# Shaping a nanobody against a bacterial DUF6292 protein

The target, a bacterial DUF6292 domain-containing protein (possibly just one domain of it): MDPDPDLDFDDAPTRGLQRYVKAVAVELGLAGECTYADPGPPATAYLAVDGNLPSFPDRDLALQWDEEYGWAAAVETRSGEPPIVISYLGGDVLSTPAAVAAFLAALLHDAHPGDPRPIRLRAYGAADDFVDRLSTYPP

The starting binder, a nanobody (VHH): EVQLVESGGGLVQPGRSLTLSCAASGFTISGLFQGWYRQAPGKQRELVAAIYGEYPYYADSVKGRFTISRDNAKNSIYLQMNSLRPEDTALYYCAAKPILSPRDTYWGQGTQVTVSS

In silico complex, binder last:
């Protein structure tokens, strides 16, 4: 009998994504209700951040992540419109929690880290170590 | 009680170097975002360099000339300033802050750097 594909079969990368996003949230001092992770495909995550960019004092700030482009800082827009991405962290798609925290801290304090251009770090389904790294992400 | 104390400022000729130091007492700087800011007369305070963990940031105007570092054992941060220019003349402040609570910033009193012939 085949296992339910929405249950345990895909759970290792899903559990890993939850652990990774939690590790990032903990580094930032965010509570769990500020976070959201979707195993996809493609896998994505979202962190609501308490604070505002100096250039966008009236807009809510968020960190977005997806398995192709990695982390990005975005400001929320009107209901029904997509957020506006301000900058992509770049580098490793599974950047360390400290690297993500440094990126956010620099943005909040008038620095210009990262790159406003979306640079694809890896393709969904690539023959790389991403799934293994995520599936074994430490607790 | 809780303090950040800057030192190492002074008058130097263009092209020379200075090292600024910032010592924290009454709190621990590890786990905080730390930075050097500067304010020239008639201008707003601007971030010059910052560090969180092992990840430094530099303003474009100082990249390649300034280096920030941290020594957690001495509870201190440093700014190595090379190839100084007259436009680097300013009052330099050390700051330490939680990432998400900018209003909880610890500030020093500042140390003057003057680059002049």
């Amino acid at each position: 009998m085949d296992p339910d594909p929405d249950l345990d079969f895909d759970d290792a990368p899903t559990r890993g994504l939850q652990r990774y996003v939690k590790a990032v949230a903990v580094e930032l001092g965010l509570a769990g209700e500020c976070t959201y992770a979707d195993p996809g495909p493609p896998a994505t995550a979202y962190l609501a951040v308490d604070g505002n960019l100096p250039s966008f004092p009236d807009r809510d700030l968020a960190l977005q992540w997806d398995e192709e482009y990695g982390w990005a800082a975005a400001v929320e827009t009107r209901s029904g419109e997509p957020p506006i991405v301000i900058s992509y962290l770049g580098g490793d798609v599974l950047s360390t929690p400290a690297a993500v925290a440094a990126f956010l801290a620099a943005l909040l304090h008038d620095a210009h880290p990262g790159d406003p251009r979306p640079i694809r770090l890896r393709a969904y389904g690539a023959a790389d170590d991403f799934v293994d790294r995520l599936s074994t992400y430490p607790p | 009680e809780v303090q950040l104390v800057e030192s190492g400022g002074g008058l130097v000729q263009p092209g020379r170097s200075l090292t600024l130091s910032c010592a924290a007492s009454g709190f621990t700087i590890s786990g905080l975002f730390q930075g050097w800011y500067r304010q020239a007369p008639g201008k707003q305070r601007e971030l010059v360099a910052a560090i969180y963990g092992e990840y430094p940031y530099y303003a474009d105007s100082v990249k390649g000339r300034f280096t920030i570092s941290r020594d957690n054992a001495k509870n201190s941060i440093y700014l190595q300033m090379n190839s100084l220019r007259p436009e680097d003349t300013a009052l330099y402040y050390c700051a330490a802050k939680p990432i998400l609570s900018p209003r909880d910033t610890y500030w020093g009193q500042g140390t003057q750097v003057t680059v002049s012939s």

The site centers on an alanine-rich helical stretch of the target, from A98 to L108. Around it lie the target's helical E27 and L28 and loop residues that include T96 and H109 through P113. Alanine side chains are just methyl groups, so much of this surface is nonpolar and low in relief. The nanobody meets it with all three binding loops, CDR1, CDR2 and CDR3. Residues are numbered sequentially along each chain, without an antibody numbering scheme.

Every structure and binding outcome here is a computed prediction, with no experimental measurement behind it. Each variant adds one mutation to the running best and is compared with it.

## Y55W

Is Y55W predicted to weaken binding?

Prediction: Yes, greatly. The starting design remains the running best.

Binder Y55, in CDR2, hydrogen bonds to target T96 and lies against target A98, A99 and A102. With tryptophan there, the nanobody cannot be placed reliably on the target. Tryptophan is still aromatic, but it is bulkier and has no hydroxyl, so it may be unable to fit the alanines and reach T96 at once.

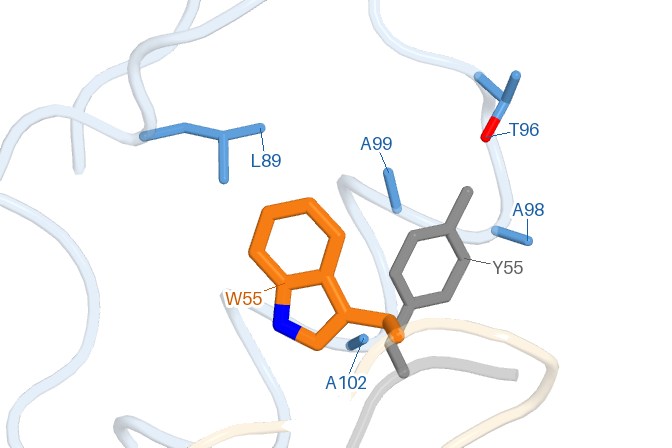
Y55W beside target T96, A98, A99 and A102, with the old side chain in gray, the new one in orange and target residues in blue. The close-ups each come from a single predicted structure, whose polar contacts are dashed; the text goes by what most predictions agree on, which may be fewer bonds.

## Y57S

Would ordering Y57S be expected to give me a better binder than I have now?

Prediction: No, a worse one, so the mutation is set aside.

Binder Y57, also in CDR2, rests against A111 in a target loop. The serine variant has no dependable binding pose from which to read new contacts. Plausibly, serine is too short to cover the surface that the ring reaches.

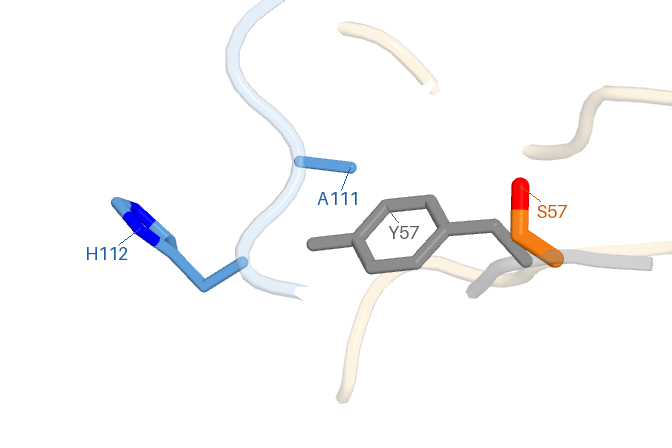
Y57S with target A111 and H112.

## F33Y

Does F33Y improve the modelled fit with the target?

Prediction: Yes, binding is expected to improve. F33Y becomes the running best.

This CDR1 position touches target A105, A106 and H109 with either ring. The contacts change elsewhere: binder Y37 gains a hydrogen bond and packing with target D110, binder L47 also meets D110, and binder L100 loses touch with target L28. The added hydroxyl may shift how the nanobody sits, though it shows no hydrogen bond of its own to the target.

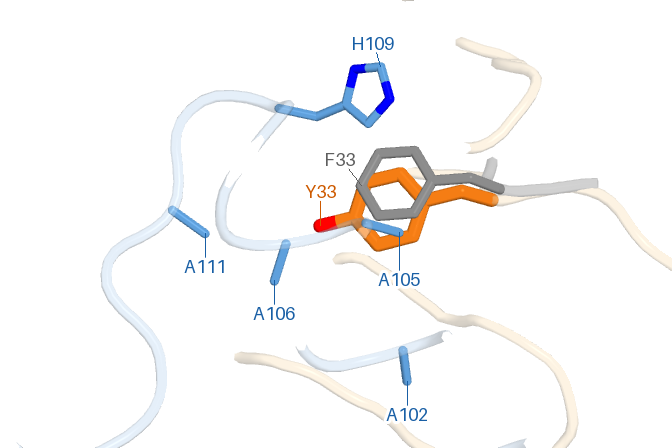
F33Y among target A102, A105, A106, H109 and A111.

## Y57S on the F33Y background

With F33Y in place, might the Y57S variant be expected to bind more poorly?

Prediction: Yes, poorer binding is expected. Y57 stays.

In this background, binder Y57 lies against target A111, H112 and P113 and hydrogen bonds to the H112 backbone. Serine only grazes target A106 and A111, and binder Y37 and L47 lose their contacts with target D110. A new hydrogen bond from binder K97 to target H109 apparently cannot make up for the looser hold on this loop.

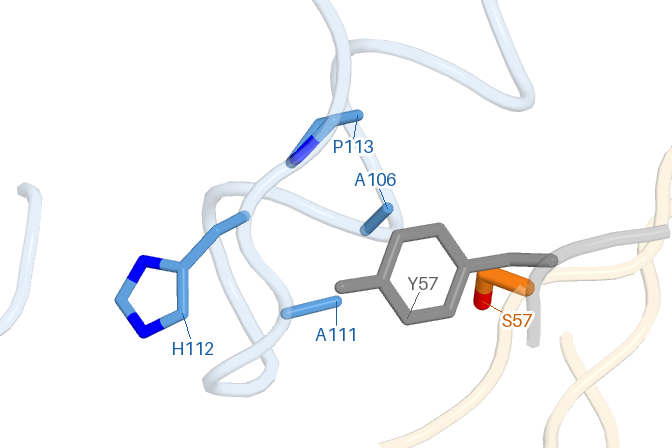
Y57S with target A106, A111, H112 and P113.

## Y52F

Does the Y52F variant retain less predicted affinity than the running best?

Prediction: Yes, far less, and it is dropped.

Binder Y52, in CDR2, hydrogen bonds to target E27 while its ring covers target A98, A101 and A102. Phenylalanine removes only the hydroxyl, yet no convincing complex emerges. This suggests that donating a hydrogen bond to the acidic E27 helps anchor the nanobody.

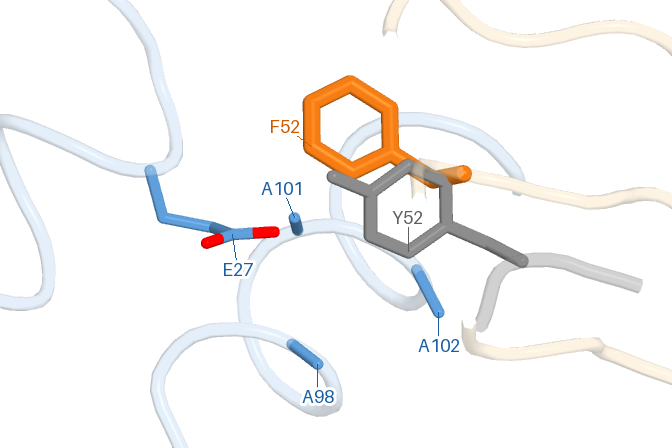
Y52F with target E27, A98, A101 and A102.

## Y57D

Does Y57D weaken the computed binding?

Prediction: Yes, by a wide margin. The running best is still F33Y.

Binder Y57 spans target A111 to P113 and bonds to the H112 backbone, whereas aspartate merely brushes target A106 and A111. The contacts of binder Y37 and L47 with target D110 also disappear. Serine suffers the same losses, so the larger penalty may come from placing a negative charge near a loop that already carries D110.

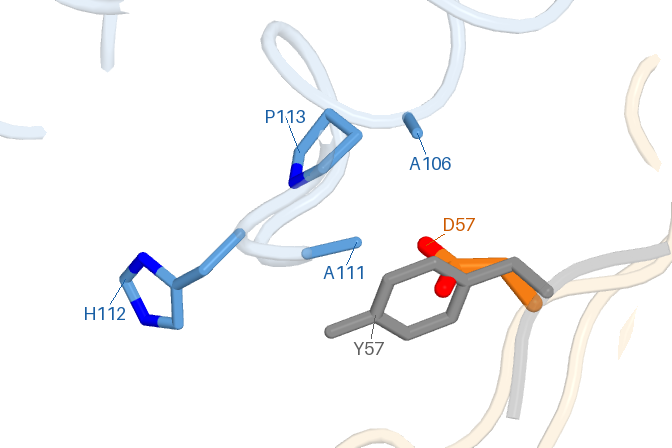
Y57D with target A106, A111, H112 and P113.

## S101T

If I ordered S101T, should I expect a better binder than the running best?

Prediction: No, a worse binder. S101 is kept.

Neither serine nor threonine makes lasting contact with the target from this CDR3 position, so the contacts do not explain the result. One possibility is that the branched threonine alters the shape of the loop carrying binder I99 and L100.

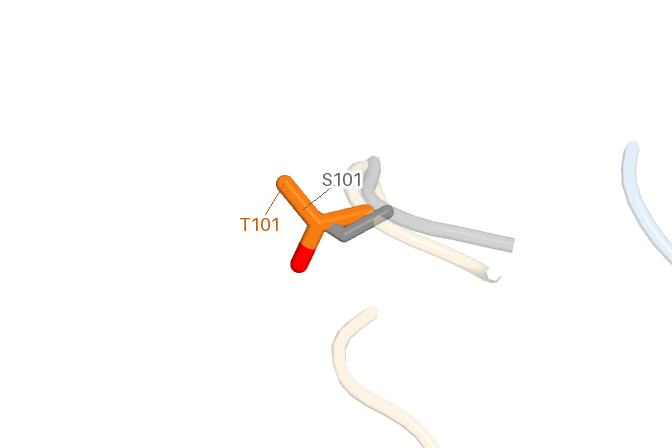
S101T, with no target residue close enough to be drawn.

## G53S

Does G53S improve complementarity at the modelled interface?

Prediction: Yes, binding should improve. The running best is now F33Y/G53S.

Binder G53 sits in CDR2, next to Y52, and has no persistent target contact. Serine adds only a faint touch on target A98, which seems too little to explain the gain. Because serine allows fewer backbone shapes than glycine, it may steady the loop that presents binder Y52 and Y55.

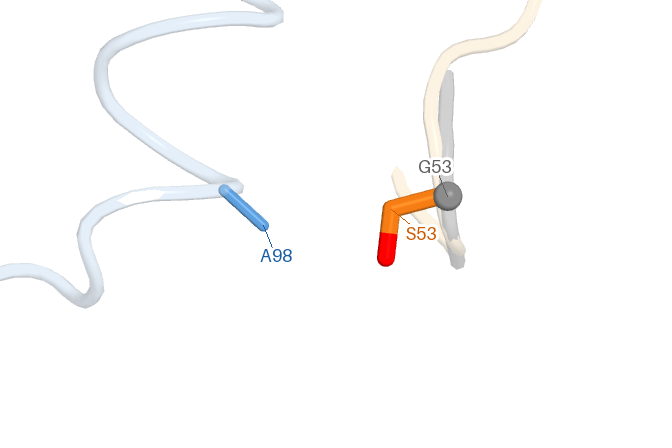
G53S near target A98.

## P98G

Might the P98G variant be expected to bind the target more poorly?

Prediction: Yes, much poorer binding is expected, so proline stays.

Binder P98, in CDR3, only skims target H109, yet the glycine variant has no trustworthy pose. Losing so light a contact is unlikely to be the whole cause. Proline restricts the backbone and glycine frees it, so P98 probably holds the neighboring binder I99 and L100 in position.

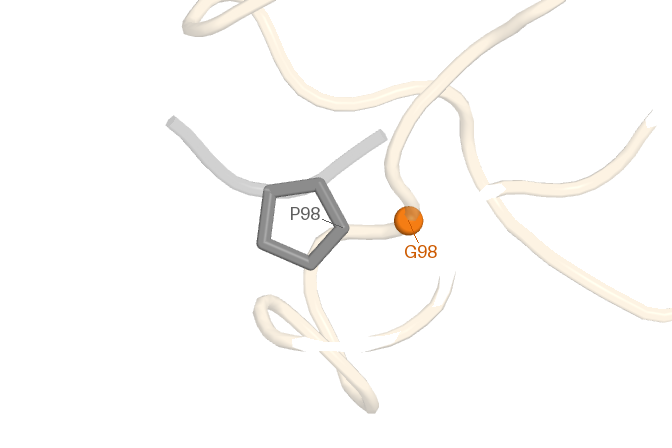
P98G laid onto the earlier design's pose, with no target residue near enough to be drawn.

## Y33R

Does the Y33R variant hold less computed affinity than the running best?

Prediction: Yes, it holds far less. Y33 is carried forward.

Binder Y33 sits against target A105, A106 and H109. With arginine, the placement of the nanobody becomes uncertain. Both phenylalanine and tyrosine make these contacts, which suggests that the patch suits a neutral aromatic ring and offers little to a flexible, positively charged side chain.

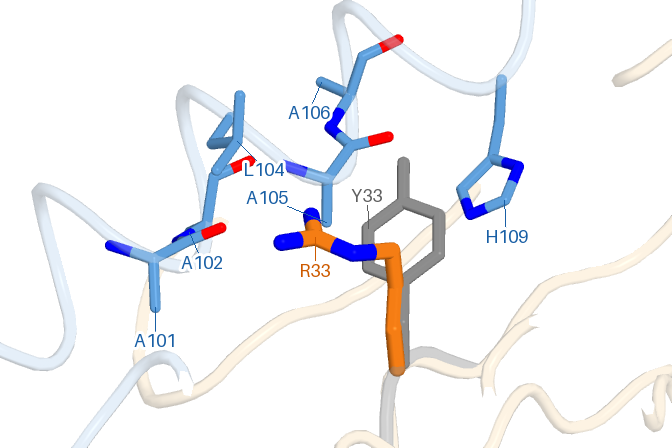
Y33R laid onto the earlier design's pose, near target residues including A105, A106 and H109.

## I99W

Is I99W expected to weaken binding?

Prediction: Yes, severely. The running best keeps I99.

Binder I99, in CDR3, makes nonpolar contact with target L104 and A105. Tryptophan is also hydrophobic, but this variant yields no reliable arrangement of the two proteins. Its double ring is probably too large for the space beside the helix and may push other contacts apart.

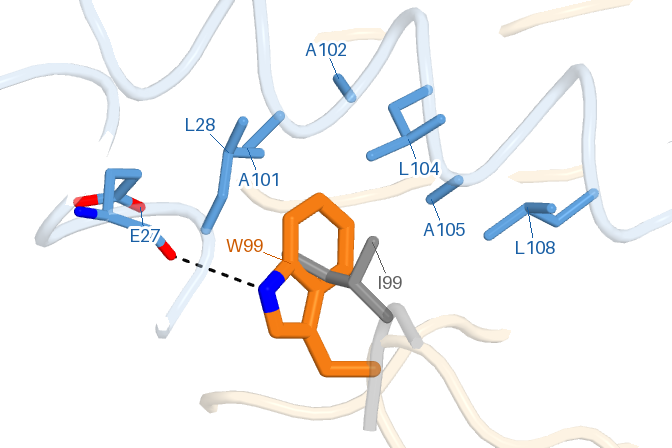
I99W among target residues including L28, A101, L104, A105 and L108.

## Y52A

Would ordering Y52A give me a better predicted binder than I have now?

Prediction: No, a far worse one, and it is discarded.

Alanine removes both the hydroxyl that binder Y52 offers target E27 and the ring that covers target A98, A101 and A102. No well-defined complex is predicted. The result agrees with Y52F, but because both mutations remove the hydroxyl, it cannot show how much the ring contributes by itself.

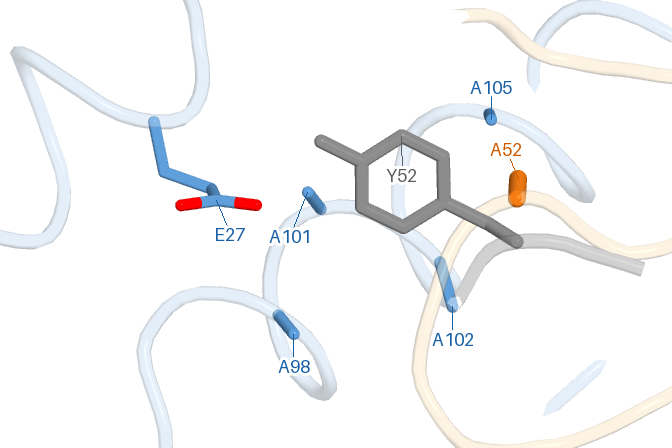
Y52A laid onto the earlier design's pose, with target E27, A98, A101, A102 and A105.

## Y52F on the F33Y/G53S background

With serine now next door, does Y52F improve the modelled fit?

Prediction: No, computed binding worsens sharply. Y52 stays.

Binder Y52 still bonds to target E27 and covers the same alanines, and phenylalanine again leaves the pose unresolved. Whatever G53S contributes, it does not appear to replace that hydrogen bond.

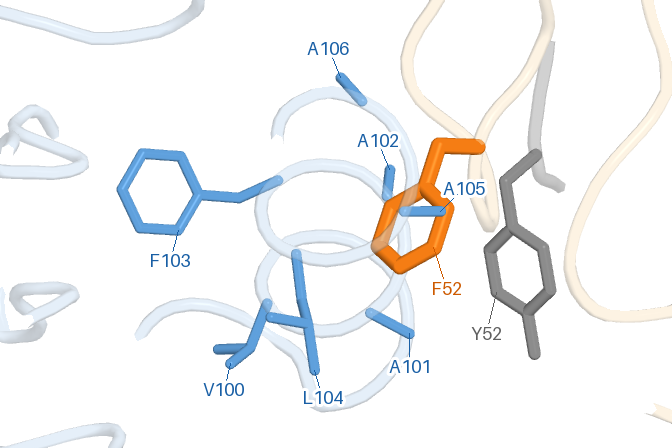
Y52F laid onto the earlier design's pose, with target V100 through A106.

## Y55E

Should the Y55E variant be expected to bind more poorly?

Prediction: Yes, far more poorly. The running best is unchanged.

Glutamate at binder position 55 still touches target A98, A99 and A102, but the hydrogen bond to target T96 is gone. Holding a charged group against methyl groups probably also costs it favorable contact with water. Together with Y55W, this points to a need for tyrosine's particular pairing of ring and hydroxyl.

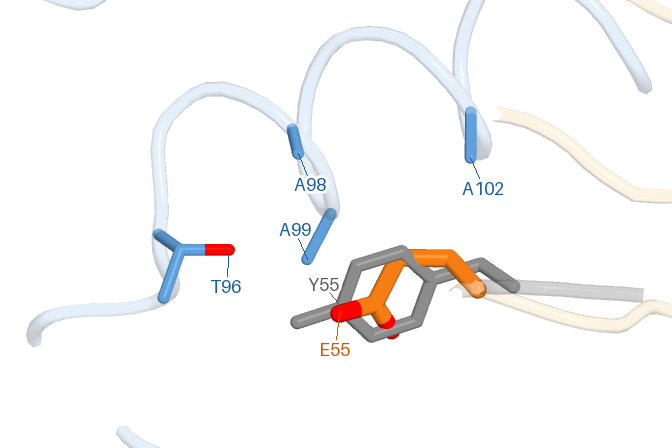
Y55E with target T96, A98, A99 and A102.

## K97S

Does the K97S variant retain less predicted affinity than the running best?

Prediction: No, it holds more. K97S joins the running best.

Binder K97, in CDR3, leans against target H109. Serine preserves that contact and adds a hydrogen bond to the same histidine. Its short side chain seems to put a hydroxyl at a suitable distance, and removing a long, charged lysine from the interface may help as well.

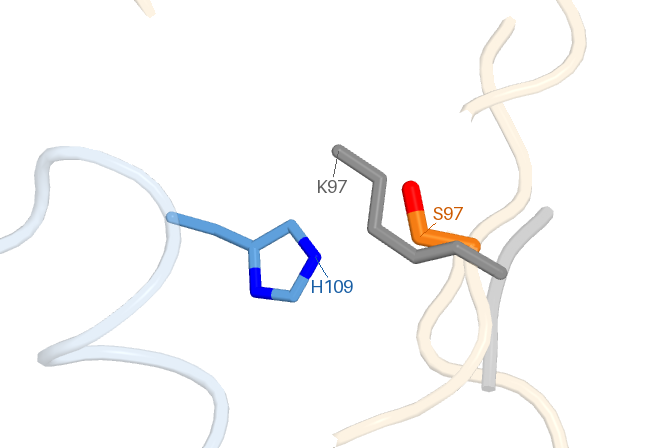
K97S beside target H109.

## F33Y/G53S/K97S

The overall best design carries F33Y/G53S/K97S and is predicted to bind far better than the start, with a confidently modelled interface.

Its sequence: EVQLVESGGGLVQPGRSLTLSCAASGFTISGLYQGWYRQAPGKQRELVAAIYSEYPYYADSVKGRFTISRDNAKNSIYLQMNSLRPEDTALYYCAASPILSPRDTYWGQGTQVTVSS

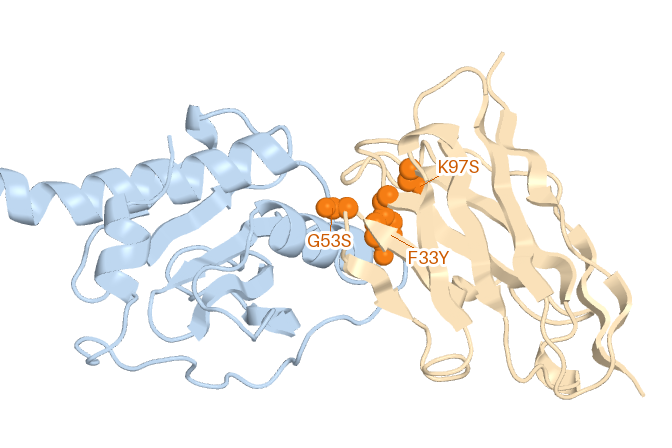
The whole final complex, with the target in pale blue, the binder in pale orange and the side chains of F33Y/G53S/K97S as orange spheres.

## What this target wants from a binder

The predictions favor tyrosines laid over the target's alanines, with hydroxyls able to reach polar partners nearby. Binder Y52 and Y55 cover the helix around target A98 and A102 while bonding to target E27 and T96, respectively. Binder Y57 rests on target A111 and bonds to the H112 backbone. Binder Y33 covers target A105, A106 and H109, where tyrosine fares better than phenylalanine.

Around these rings, the predictions favor serine at binder position 97, bonding to target H109, and at position 53, where it may steady CDR2. The aliphatic binder residues I99 and L100 meet target A105 and L104, respectively. Binder L47 on target A111 and binder P102 on target H109 complete the interface, although L47, L100 and P102 are untested by mutation. The contacts with target D110 that accompany F33Y are absent from the final complex, so they appear dispensable.

The predictions argue against removing the hydroxyl at binder position 52, shortening position 57, placing tryptophan at 55 or 99, or introducing the charges of Y33R, Y55E and Y57D. They also favor leaving binder P98 and S101 alone: both make little or no target contact, yet they may preserve the CDR3 shape that this surface needs.